# Reading a Binder for DNA-Damage-Inducible Protein I, Substitution by Substitution

Target, DNA-damage-inducible protein I (possibly one domain of it): MLYVEVTIDKKKELPKGALSALAVEFNKRLQSKFPDIEATIRMAGIDKLSVRNGTADDKDVIEQILQETWESADDWFF
Starting binder, a 90-residue minibinder: NNANGLNGPLSEGIIALPLASLADALQMLAAPVEEQRGALRRIRGAVARRIEEDIEPEDKRKARILSERFLRRLERHVRRAERAARRAAQ

Predicted complex (target, then binder):
Amino acid sequence: MLYVEVTIDKKKELPKGALSALAVEFNKRLQSKFPDIEATIRMAGIDKLSVRNGTADDKDVIEQILQETWESADDWFF
Amino acid sequence: NNANGLNGPLSEGIIALPLASLADALQMLAAPVEEQRGALRRIRGAVARRIEEDIEPEDKRKARILSERFLRRLERHVRRAERAARRAAQ
Repeated sequence: MLYVEVTIDKKKELPKGALSALAVEFNKRLQSKFPDIEATIRMAGIDKLSVRNGTADDKDVIEQILQETWESADDWFF
Repeated sequence: NNANGLNGPLSEGIIALPLASLADALQMLAAPVEEQRGALRRIRGAVARRIEEDIEPEDKRKARILSERFLRRLERHVRRAERAARRAAQ
């Protein structure tokens, strides 16, 4: 099972509900590519992507999915 | 983190943010419609400056292509929000 953690810098004061909505949409898109994957998103001190039990290539694909998810925020966040 | 291989390989790194910050775009989307056009102009300016100042010359074309897709989507959102606000005011 792939485990993914995204941390977003706390200084980026996200609007209410944004973190939860991003987590839902990101997990949906991830699971279409990696059926056995779990991702969490939380606020922390730095923007970081961590992938456990995957390859460096897996991390690159997951980062691309994250970027595409956030670039299409108008589809899933009001 | 579980980086030392106790339970398998870990890959991690700082997310490259080639576009306007995630927070700025999400805050624009959540803002009142009358503020969104100004916010989009600021995001466009910040992205353009980052590409010129912080991106290596060989990567600038890719950064422009990716950022233009992102900015075009935000522009479409703002136009839809402005139209909806005009209809609600009738």

The site on the target combines several surfaces. Its helices contribute Ala18, Leu22, Asp60, Glu63, Leu66, Gln67, Trp70, Glu71, Ser72, Ala73, Asp74, Asp75 and Trp76. Its strands add Val6, Thr7, Ile8, Lys48 and Leu49, and its loops add Lys12, Glu13, Leu14, Pro15, Asp47 and Phe77. Greasy and aromatic side chains therefore sit beside a strongly acidic stretch, with a few lysines nearby.

The structures here, and every stated effect on binding, come from a prediction model, not from a laboratory test. Each mutant is compared with the baseline, the best design so far. For the starting binder, the model settles on no reliable placement against the target.

## Leu17His/Leu26Pro

Problem: Both substitutions fall in the binder's first helix. Does the Leu17His/Leu26Pro mutant still hold onto the target as well as the baseline?

Solution: No, it is predicted to hold on less well, and the baseline stays as it is. Neither design has a dependable pose, so no contacts can be compared. One plausible inference is that proline disturbs the helix while histidine gives up a greasy side chain, but the two effects cannot be separated.

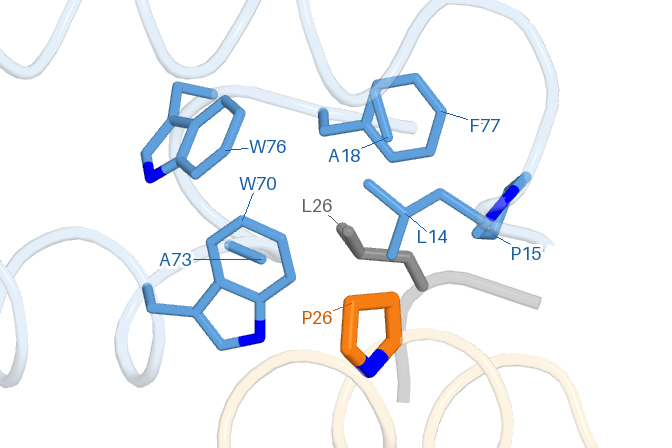
Close-up of Leu26Pro, with the old side chain in gray, the new one in orange and the target's Leu14, Pro15, Ala18, Trp70, Ala73, Trp76 and Phe77 in blue. Here and below, any dashes link polar atoms that lie close in one sampled model; the text follows the consensus of the predictions, so the two can differ.

## Pro9Ser/Glu12Asp

Problem: Pro9 lies in the loop before the binder's first helix, and Glu12 lies in that helix. Is binding to the target diminished in the Pro9Ser/Glu12Asp mutant?

Solution: No, predicted binding is about the same, and the baseline is kept. Glu12Asp preserves the negative charge on a shorter side chain, while Pro9Ser swaps a rigid residue for a small polar one. With no trustworthy pose before or after, the contacts cannot say why the pair makes so little difference.

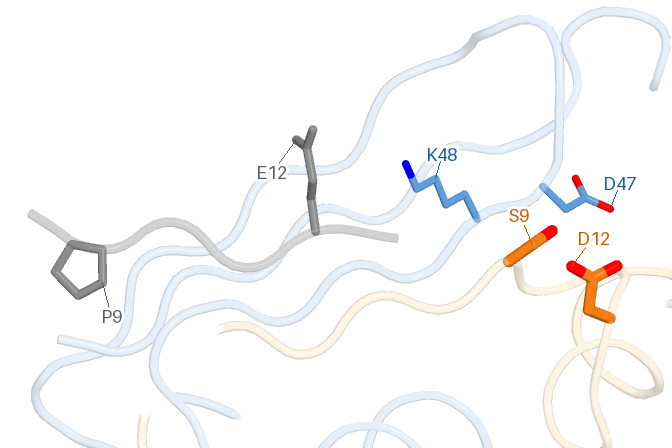
Close-up of Pro9Ser/Glu12Asp, with the old binder laid onto the new pose and the target's Asp47 and Lys48 drawn.

## Asn7Tyr/Leu10Phe

Problem: Both positions are in the binder's leading loop, and both receive an aromatic side chain. Does Asn7Tyr/Leu10Phe help or hurt?

Solution: Neither, according to the prediction; the mutant ranks level with the baseline, which is retained. The model still finds no reliable placement, so there is no sign that either new ring meets a partner on the target. The contacts leave this result unexplained.

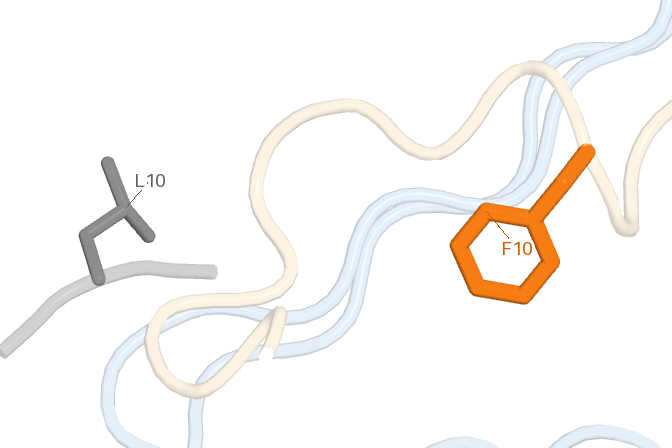
Close-up of Leu10Phe, with the old binder laid onto the new pose; no target residue is close enough to be drawn.

## Gly13Arg/Phe70Leu

Problem: Gly13 is in the binder's first helix and Phe70 is in its third. Is the Gly13Arg/Phe70Leu mutant a poorer binder of the target than the baseline?

Solution: No, it is predicted to be a better binder, and both substitutions carry forward. Some contacts can now be read: the binder's Leu70 packs against the target's Glu71, while Arg13 makes no steady contact. Since the earlier pose was unreadable and the substitutions came together, the contacts do not show which one matters.

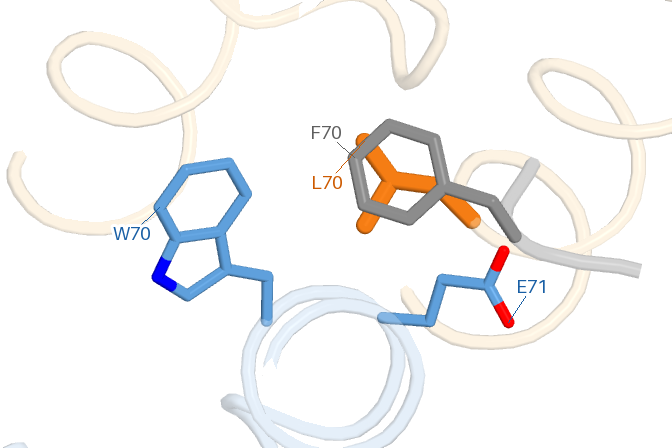
Close-up of Phe70Leu, with the target's Trp70 and Glu71 drawn.

## Arg69Lys/Leu70Lys

Problem: These neighbors sit in the binder's third helix. Assuming the Arg69Lys/Leu70Lys mutant were built, would it beat the baseline at binding the target?

Solution: Probably not; it is predicted to fall short, so Arg69 and Leu70 stay. In the baseline both side chains pack against the target's Glu71, and in the mutant no confident contact remains. Arg69Lys keeps its positive charge, so the loss of a greasy side chain at 70 may be the greater cost, though the pair does not isolate it.

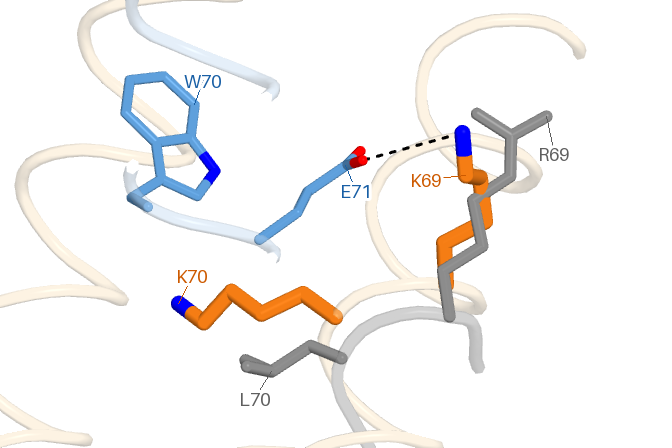
Close-up of Arg69Lys/Leu70Lys, with the target's Trp70 and Glu71 drawn.

## Ala20Leu/Leu22Ile

Problem: Both positions are in the binder's first helix; one side chain grows and the other changes shape. Is the Ala20Leu/Leu22Ile mutant a stronger binder?

Solution: No, it is predicted to be a weaker binder, and the baseline is unchanged. Before, the binder's Ala20 only grazes the target's Lys12, while its Leu22 packs against Trp70. Afterward neither contact can be placed. The bulkier Leu20 may crowd its surroundings, but Leu22Ile could equally be responsible.

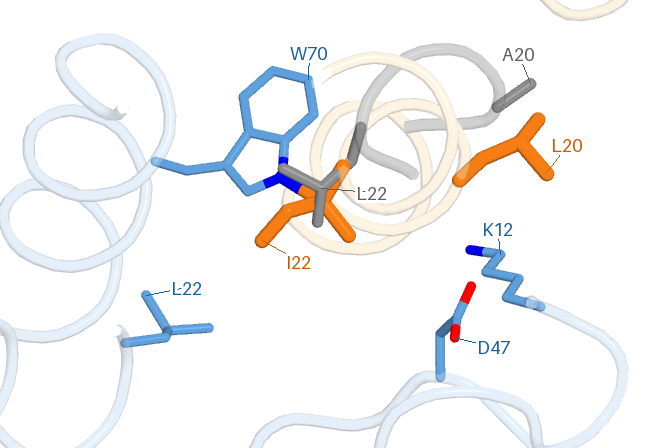
Close-up of Ala20Leu/Leu22Ile, with the target's Lys12, Leu22, Asp47 and Trp70 drawn.

## Leu66Glu/Arg73Leu

Problem: In the binder's third helix, one substitution adds a negative charge and the other removes a positive one. Does the Leu66Glu/Arg73Leu mutant still hold onto the target as well as before?

Solution: No, it is predicted to hold on far less well, and the baseline stands. The binder's Arg73 forms salt bridges with the target's Asp74 and Asp75, its side chain hydrogen-bonds to the backbone of Glu71, and it also packs on Ser72. Leu66 has only a light touch on Gln67 and Glu71. All of this disappears from the prediction. Both changes make the binder more negative opposite an acidic stretch, a likely reason for the large loss, although their shares are unknown.

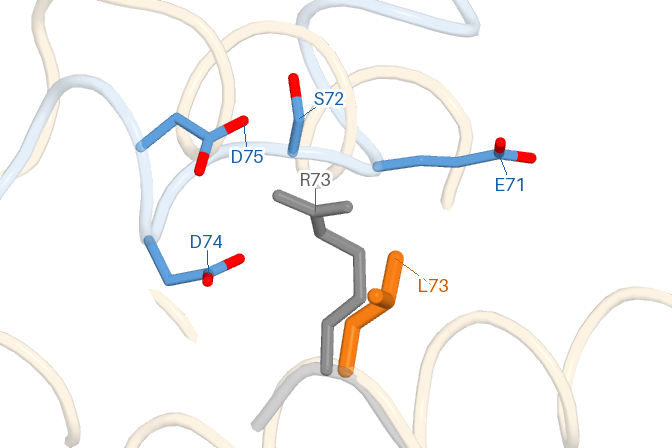
Close-up of Arg73Leu, with the mutant laid onto the earlier design's pose and the target's Glu71, Ser72, Asp74 and Asp75 drawn.

## Pro18Met

Problem: Pro18 lies in the binder's first helix, where it has no steady contact with the target. Is binding to the target diminished in the Pro18Met mutant?

Solution: No, it is predicted to be greatly enhanced, and Met18 joins the baseline. Met18 packs against the target's Gln67 and Trp70, and its backbone hydrogen-bonds to Trp70. The binder also settles differently: Leu10 gains a backbone hydrogen bond to Glu63, and Leu19 now packs on Ile8 and Leu66, while Leu26 gives up Pro15. Methionine's longer, greasy side chain probably suits this surface, but the wider shift may account for part of the gain.

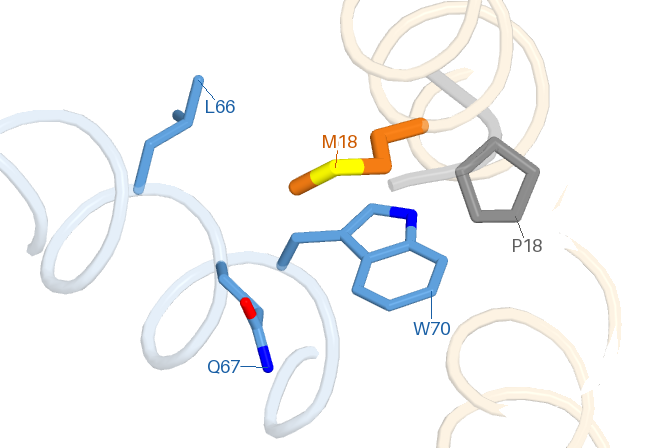
Close-up of Pro18Met, with the old binder laid onto the new pose and the target's Leu66, Gln67 and Trp70 drawn.

## Leu10Arg/Ser21Thr

Problem: Leu10 is in the binder's leading loop, and Ser21 is in its first helix. Does Leu10Arg/Ser21Thr help or hurt?

Solution: It is predicted to hurt, so neither substitution is kept. The binder's Leu10 packs on the target's Glu63 and holds it through a backbone hydrogen bond; Arg10 finds no steady partner, despite a charge opposite to that of Glu63. Ser21 hydrogen-bonds to Trp70, whereas Thr21 only packs there. Leu26 regains Pro15, but Leu19 loses Ile8 and Arg73 loses its packing on Ser72. The missing hydrogen bonds plausibly contribute, with no way to divide the blame.

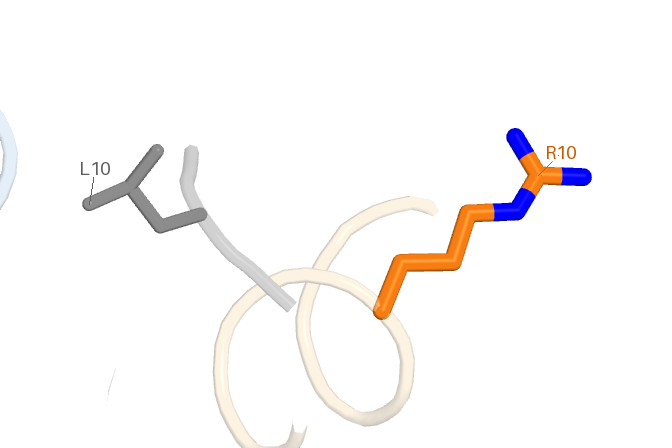
Close-up of Leu10Arg, with the old binder laid onto the new pose; no target residue is close enough to be drawn.

## Ala20Ser

Problem: Ala20, in the binder's first helix, lies lightly against the target's Lys12 and Asp47. Is the Ala20Ser mutant a poorer binder of the target than the baseline?

Solution: No, it is predicted to be an equivalent binder, and the baseline keeps Ala20. Ser20 hydrogen-bonds to the target's Lys12, replacing the faint contacts made by alanine. The added polar contact suits a charged lysine, but on its own it seems to be worth little.

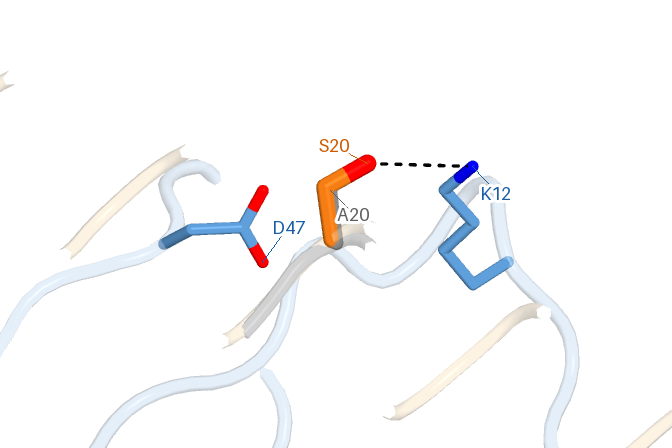
Close-up of Ala20Ser, with the target's Lys12 and Asp47 drawn.

## Ala23Glu/Ser67Leu

Problem: Ala23 is in the binder's first helix, packed against the target's Lys12. Ser67 is in the third, only just reaching Trp70. Assuming the Ala23Glu/Ser67Leu mutant were built, would it beat the baseline at binding the target?

Solution: Probably not; it is predicted to fall short, and the baseline remains. The local contacts look richer: Glu23 forms a salt bridge with the target's Lys12 and packs on Ile8, Lys12 and Leu14, while Leu67 packs on Trp70. But Glu23 also sits near Asp47, and elsewhere the binder's Leu19 loses Ile8 and Leu26 loses Ala18. Repulsion between the like charges is one possible cost.

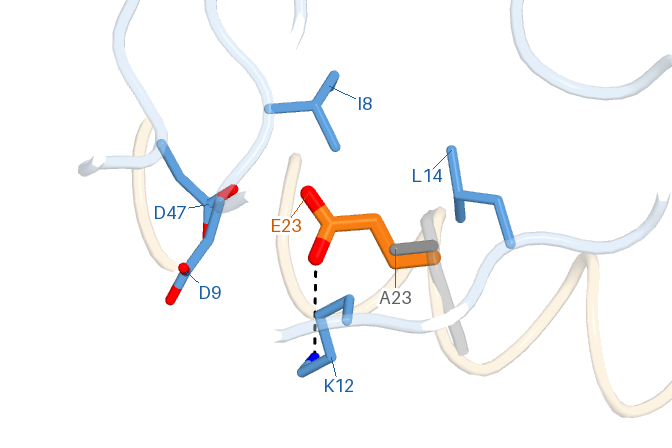
Close-up of Ala23Glu, with the target's Ile8, Asp9, Lys12, Leu14 and Asp47 drawn.

## Ala20Ser/Leu70Phe

Problem: Ala20Ser returns, now paired with a substitution in the binder's third helix that restores the starting residue at 70. Is the Ala20Ser/Leu70Phe mutant a stronger binder?

Solution: Yes, it is predicted to be stronger, and both substitutions enter the baseline. Ser20 again hydrogen-bonds to the target's Lys12. Phe70 packs on Trp70 but gives up Leu70's contact with Glu71. Because Ala20Ser alone comes out even on this same baseline, the gain appears to need Phe70, by itself or together with Ser20. An aromatic side chain is a natural match for the target's tryptophan.

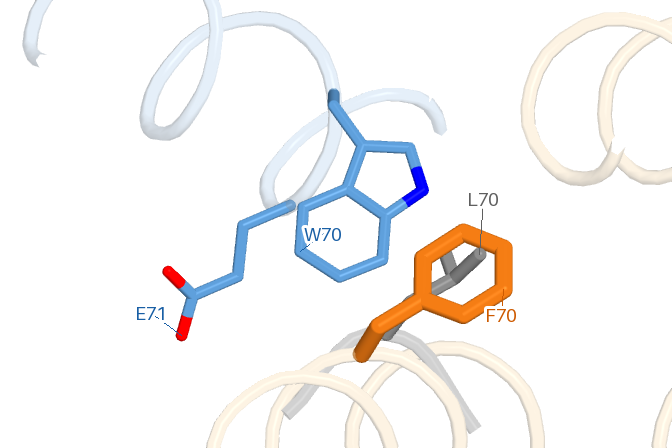
Close-up of Leu70Phe, with the target's Trp70 and Glu71 drawn.

## Met18Ile/Ser20Asp

Problem: Both substitutions are in the binder's first helix, one exchanging greasy side chains and the other adding a negative charge. Does the Met18Ile/Ser20Asp mutant still hold onto the target as well as before?

Solution: Yes, just as well, by prediction; the baseline keeps Met18 and Ser20. Ile18 retains the backbone hydrogen bond to the target's Trp70 and packs there, but loses Leu66 and Gln67. Asp20 trades serine's hydrogen bond for a salt bridge with Lys12, yet sits near the like-charged Asp47. Attraction and repulsion may roughly cancel.

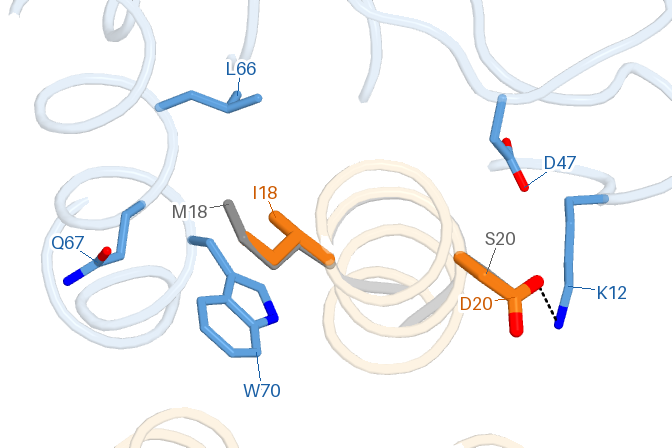
Close-up of Met18Ile/Ser20Asp, with the target's Lys12, Asp47, Leu66, Gln67 and Trp70 drawn.

## Leu22Lys

Problem: The binder's Leu22, in its first helix, packs against the target's own Leu22 and its Trp70 and Trp76. Is binding to the target diminished in the Leu22Lys mutant?

Solution: Yes, it is predicted to be severely diminished, and Leu22 stays. No reliable pose survives, so all three contacts vanish from the prediction. This is a single substitution, so the loss belongs to it alone. A charged lysine is probably a poor replacement for leucine in such greasy, aromatic surroundings.

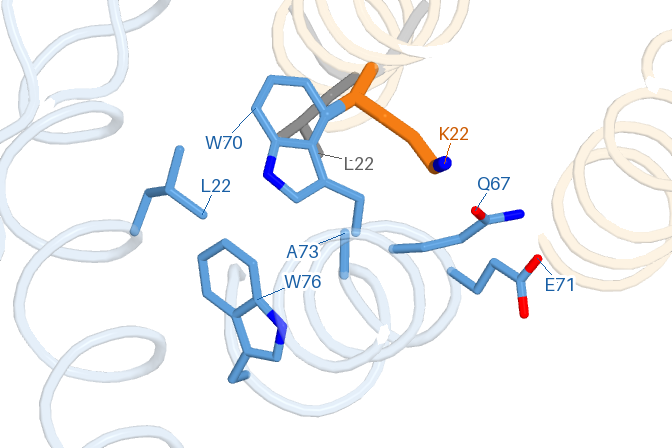
Close-up of Leu22Lys, with the target's Leu22, Gln67, Trp70, Glu71, Ala73 and Trp76 drawn.

## Met18Ile/Ser21Lys

Problem: Met18Ile appears again in the binder's first helix, this time with a positive charge at 21. Does Met18Ile/Ser21Lys help or hurt?

Solution: It is predicted to hurt, and the baseline is left alone. Ile18 still packs on the target's Leu66 and Trp70 but loses its backbone hydrogen bond. Lys21 gives up serine's hydrogen bond to Trp70 and lies close to Lys12, a like charge. Leu19 also loses Ile8, and Gln27 loses its packing on Pro15. Since Ile18 is tolerated alongside Asp20, suspicion falls on Lys21, without proof.

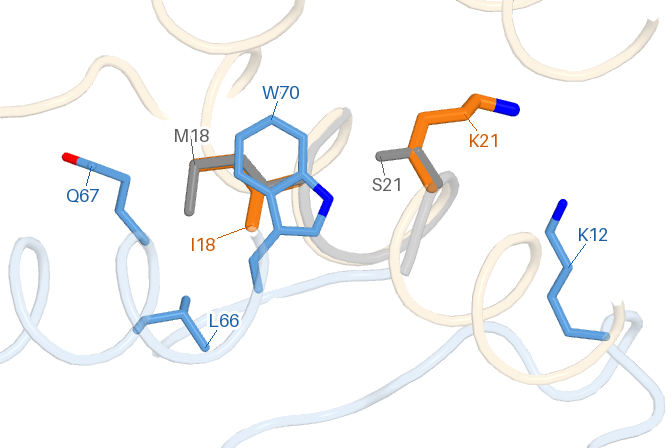
Close-up of Met18Ile/Ser21Lys, with the target's Lys12, Leu66, Gln67 and Trp70 drawn.

## Leu19Val

Problem: The binder's Leu19, in the first helix, packs on the target's Val6, Ile8, Asp47, Lys48 and Leu66. Is the Leu19Val mutant a poorer binder of the target than the baseline?

Solution: No, it is predicted to be an equivalent binder, and Leu19 is retained. The smaller Val19 keeps Val6, Ile8 and Asp47 but loses Lys48 and Leu66. Elsewhere the binder's Ala16 gains Asp47, while Gln27 loses Pro15. Keeping the greasy core of the contact may be enough here.

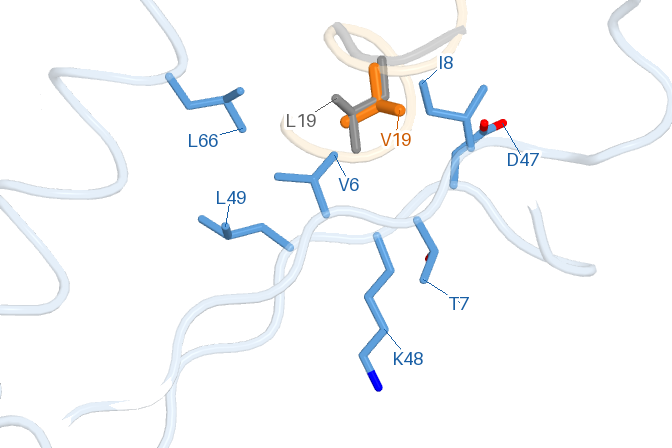
Close-up of Leu19Val, with the target's Val6, Thr7, Ile8, Asp47, Lys48, Leu49 and Leu66 drawn.

## Met18Leu/Gln27Met

Problem: Both positions are in the binder's first helix; one stays greasy and the other changes from polar to greasy. Assuming the Met18Leu/Gln27Met mutant were built, would it beat the baseline at binding the target?

Solution: Probably not; the prediction puts them about even, and the baseline is unchanged. Leu18 keeps the target's Gln67 and Trp70, including the backbone hydrogen bond, but loses Leu66. Met27 loses glutamine's side-chain hydrogen bond to the backbone of Glu13, though it packs on Glu13, Leu14 and Pro15. Leu26 exchanges Ala18 for Pro15, and Arg73 adds packing on Glu71. The gains and losses may offset one another.

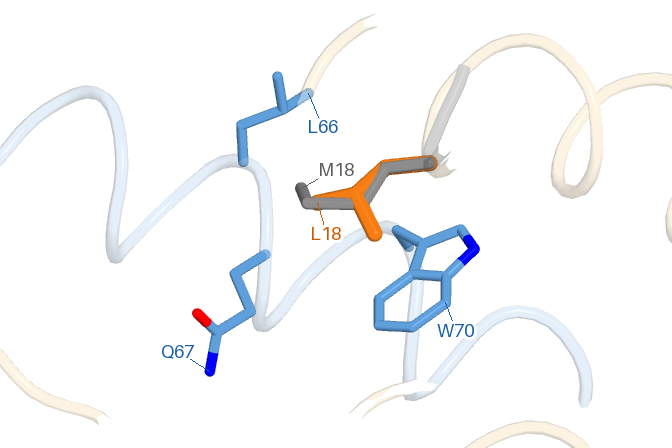
Close-up of Met18Leu, with the target's Leu66, Gln67 and Trp70 drawn.

## The best design

The overall best is the baseline from Ala20Ser/Leu70Phe. It differs from the starting binder by Gly13Arg, Pro18Met and Ala20Ser, with Phe70 back in its original place. It is predicted to bind far better than the start, through an interface the model places with confidence.

Best binder: NNANGLNGPLSERIIALMLSSLADALQMLAAPVEEQRGALRRIRGAVARRIEEDIEPEDKRKARILSERFLRRLERHVRRAERAARRAAQ

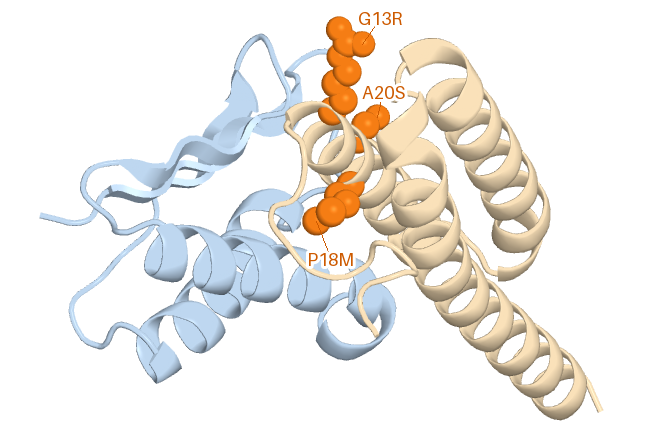
The whole final complex, with the target in pale blue, the binder in pale orange and the side chains that differ from the start as orange spheres.

## What this target wants from a binder

The predictions favor a greasy face on the binder's first helix. Leu22 is the clearest case: it meets the target's Leu22, Trp70 and Trp76, and lysine there is heavily penalized. Position 18 also wants a greasy side chain. Methionine is far better than proline, while isoleucine and leucine hold level in some pairings. Position 19 accepts leucine or valine, and Leu26 and Leu29 extend this face toward the target's Phe77.

Around the target's Lys12, small or polar side chains suit position 20: serine and alanine come out even, and aspartate is tolerated alongside Ile18. Leucine there falls short, but only in a pair. Ser21 is best left in place, since both pairs that change it do worse.

On the third helix, Phe70 suits the target's Trp70, while Arg69 and Arg73 answer the acidic Glu71, Asp74 and Asp75. The predictions advise against removing positive charge or adding negative charge here, though the evidence comes from paired substitutions. More generally, an extra contact or salt bridge is no guarantee of a gain: Glu23 makes both, and its mutant still falls behind.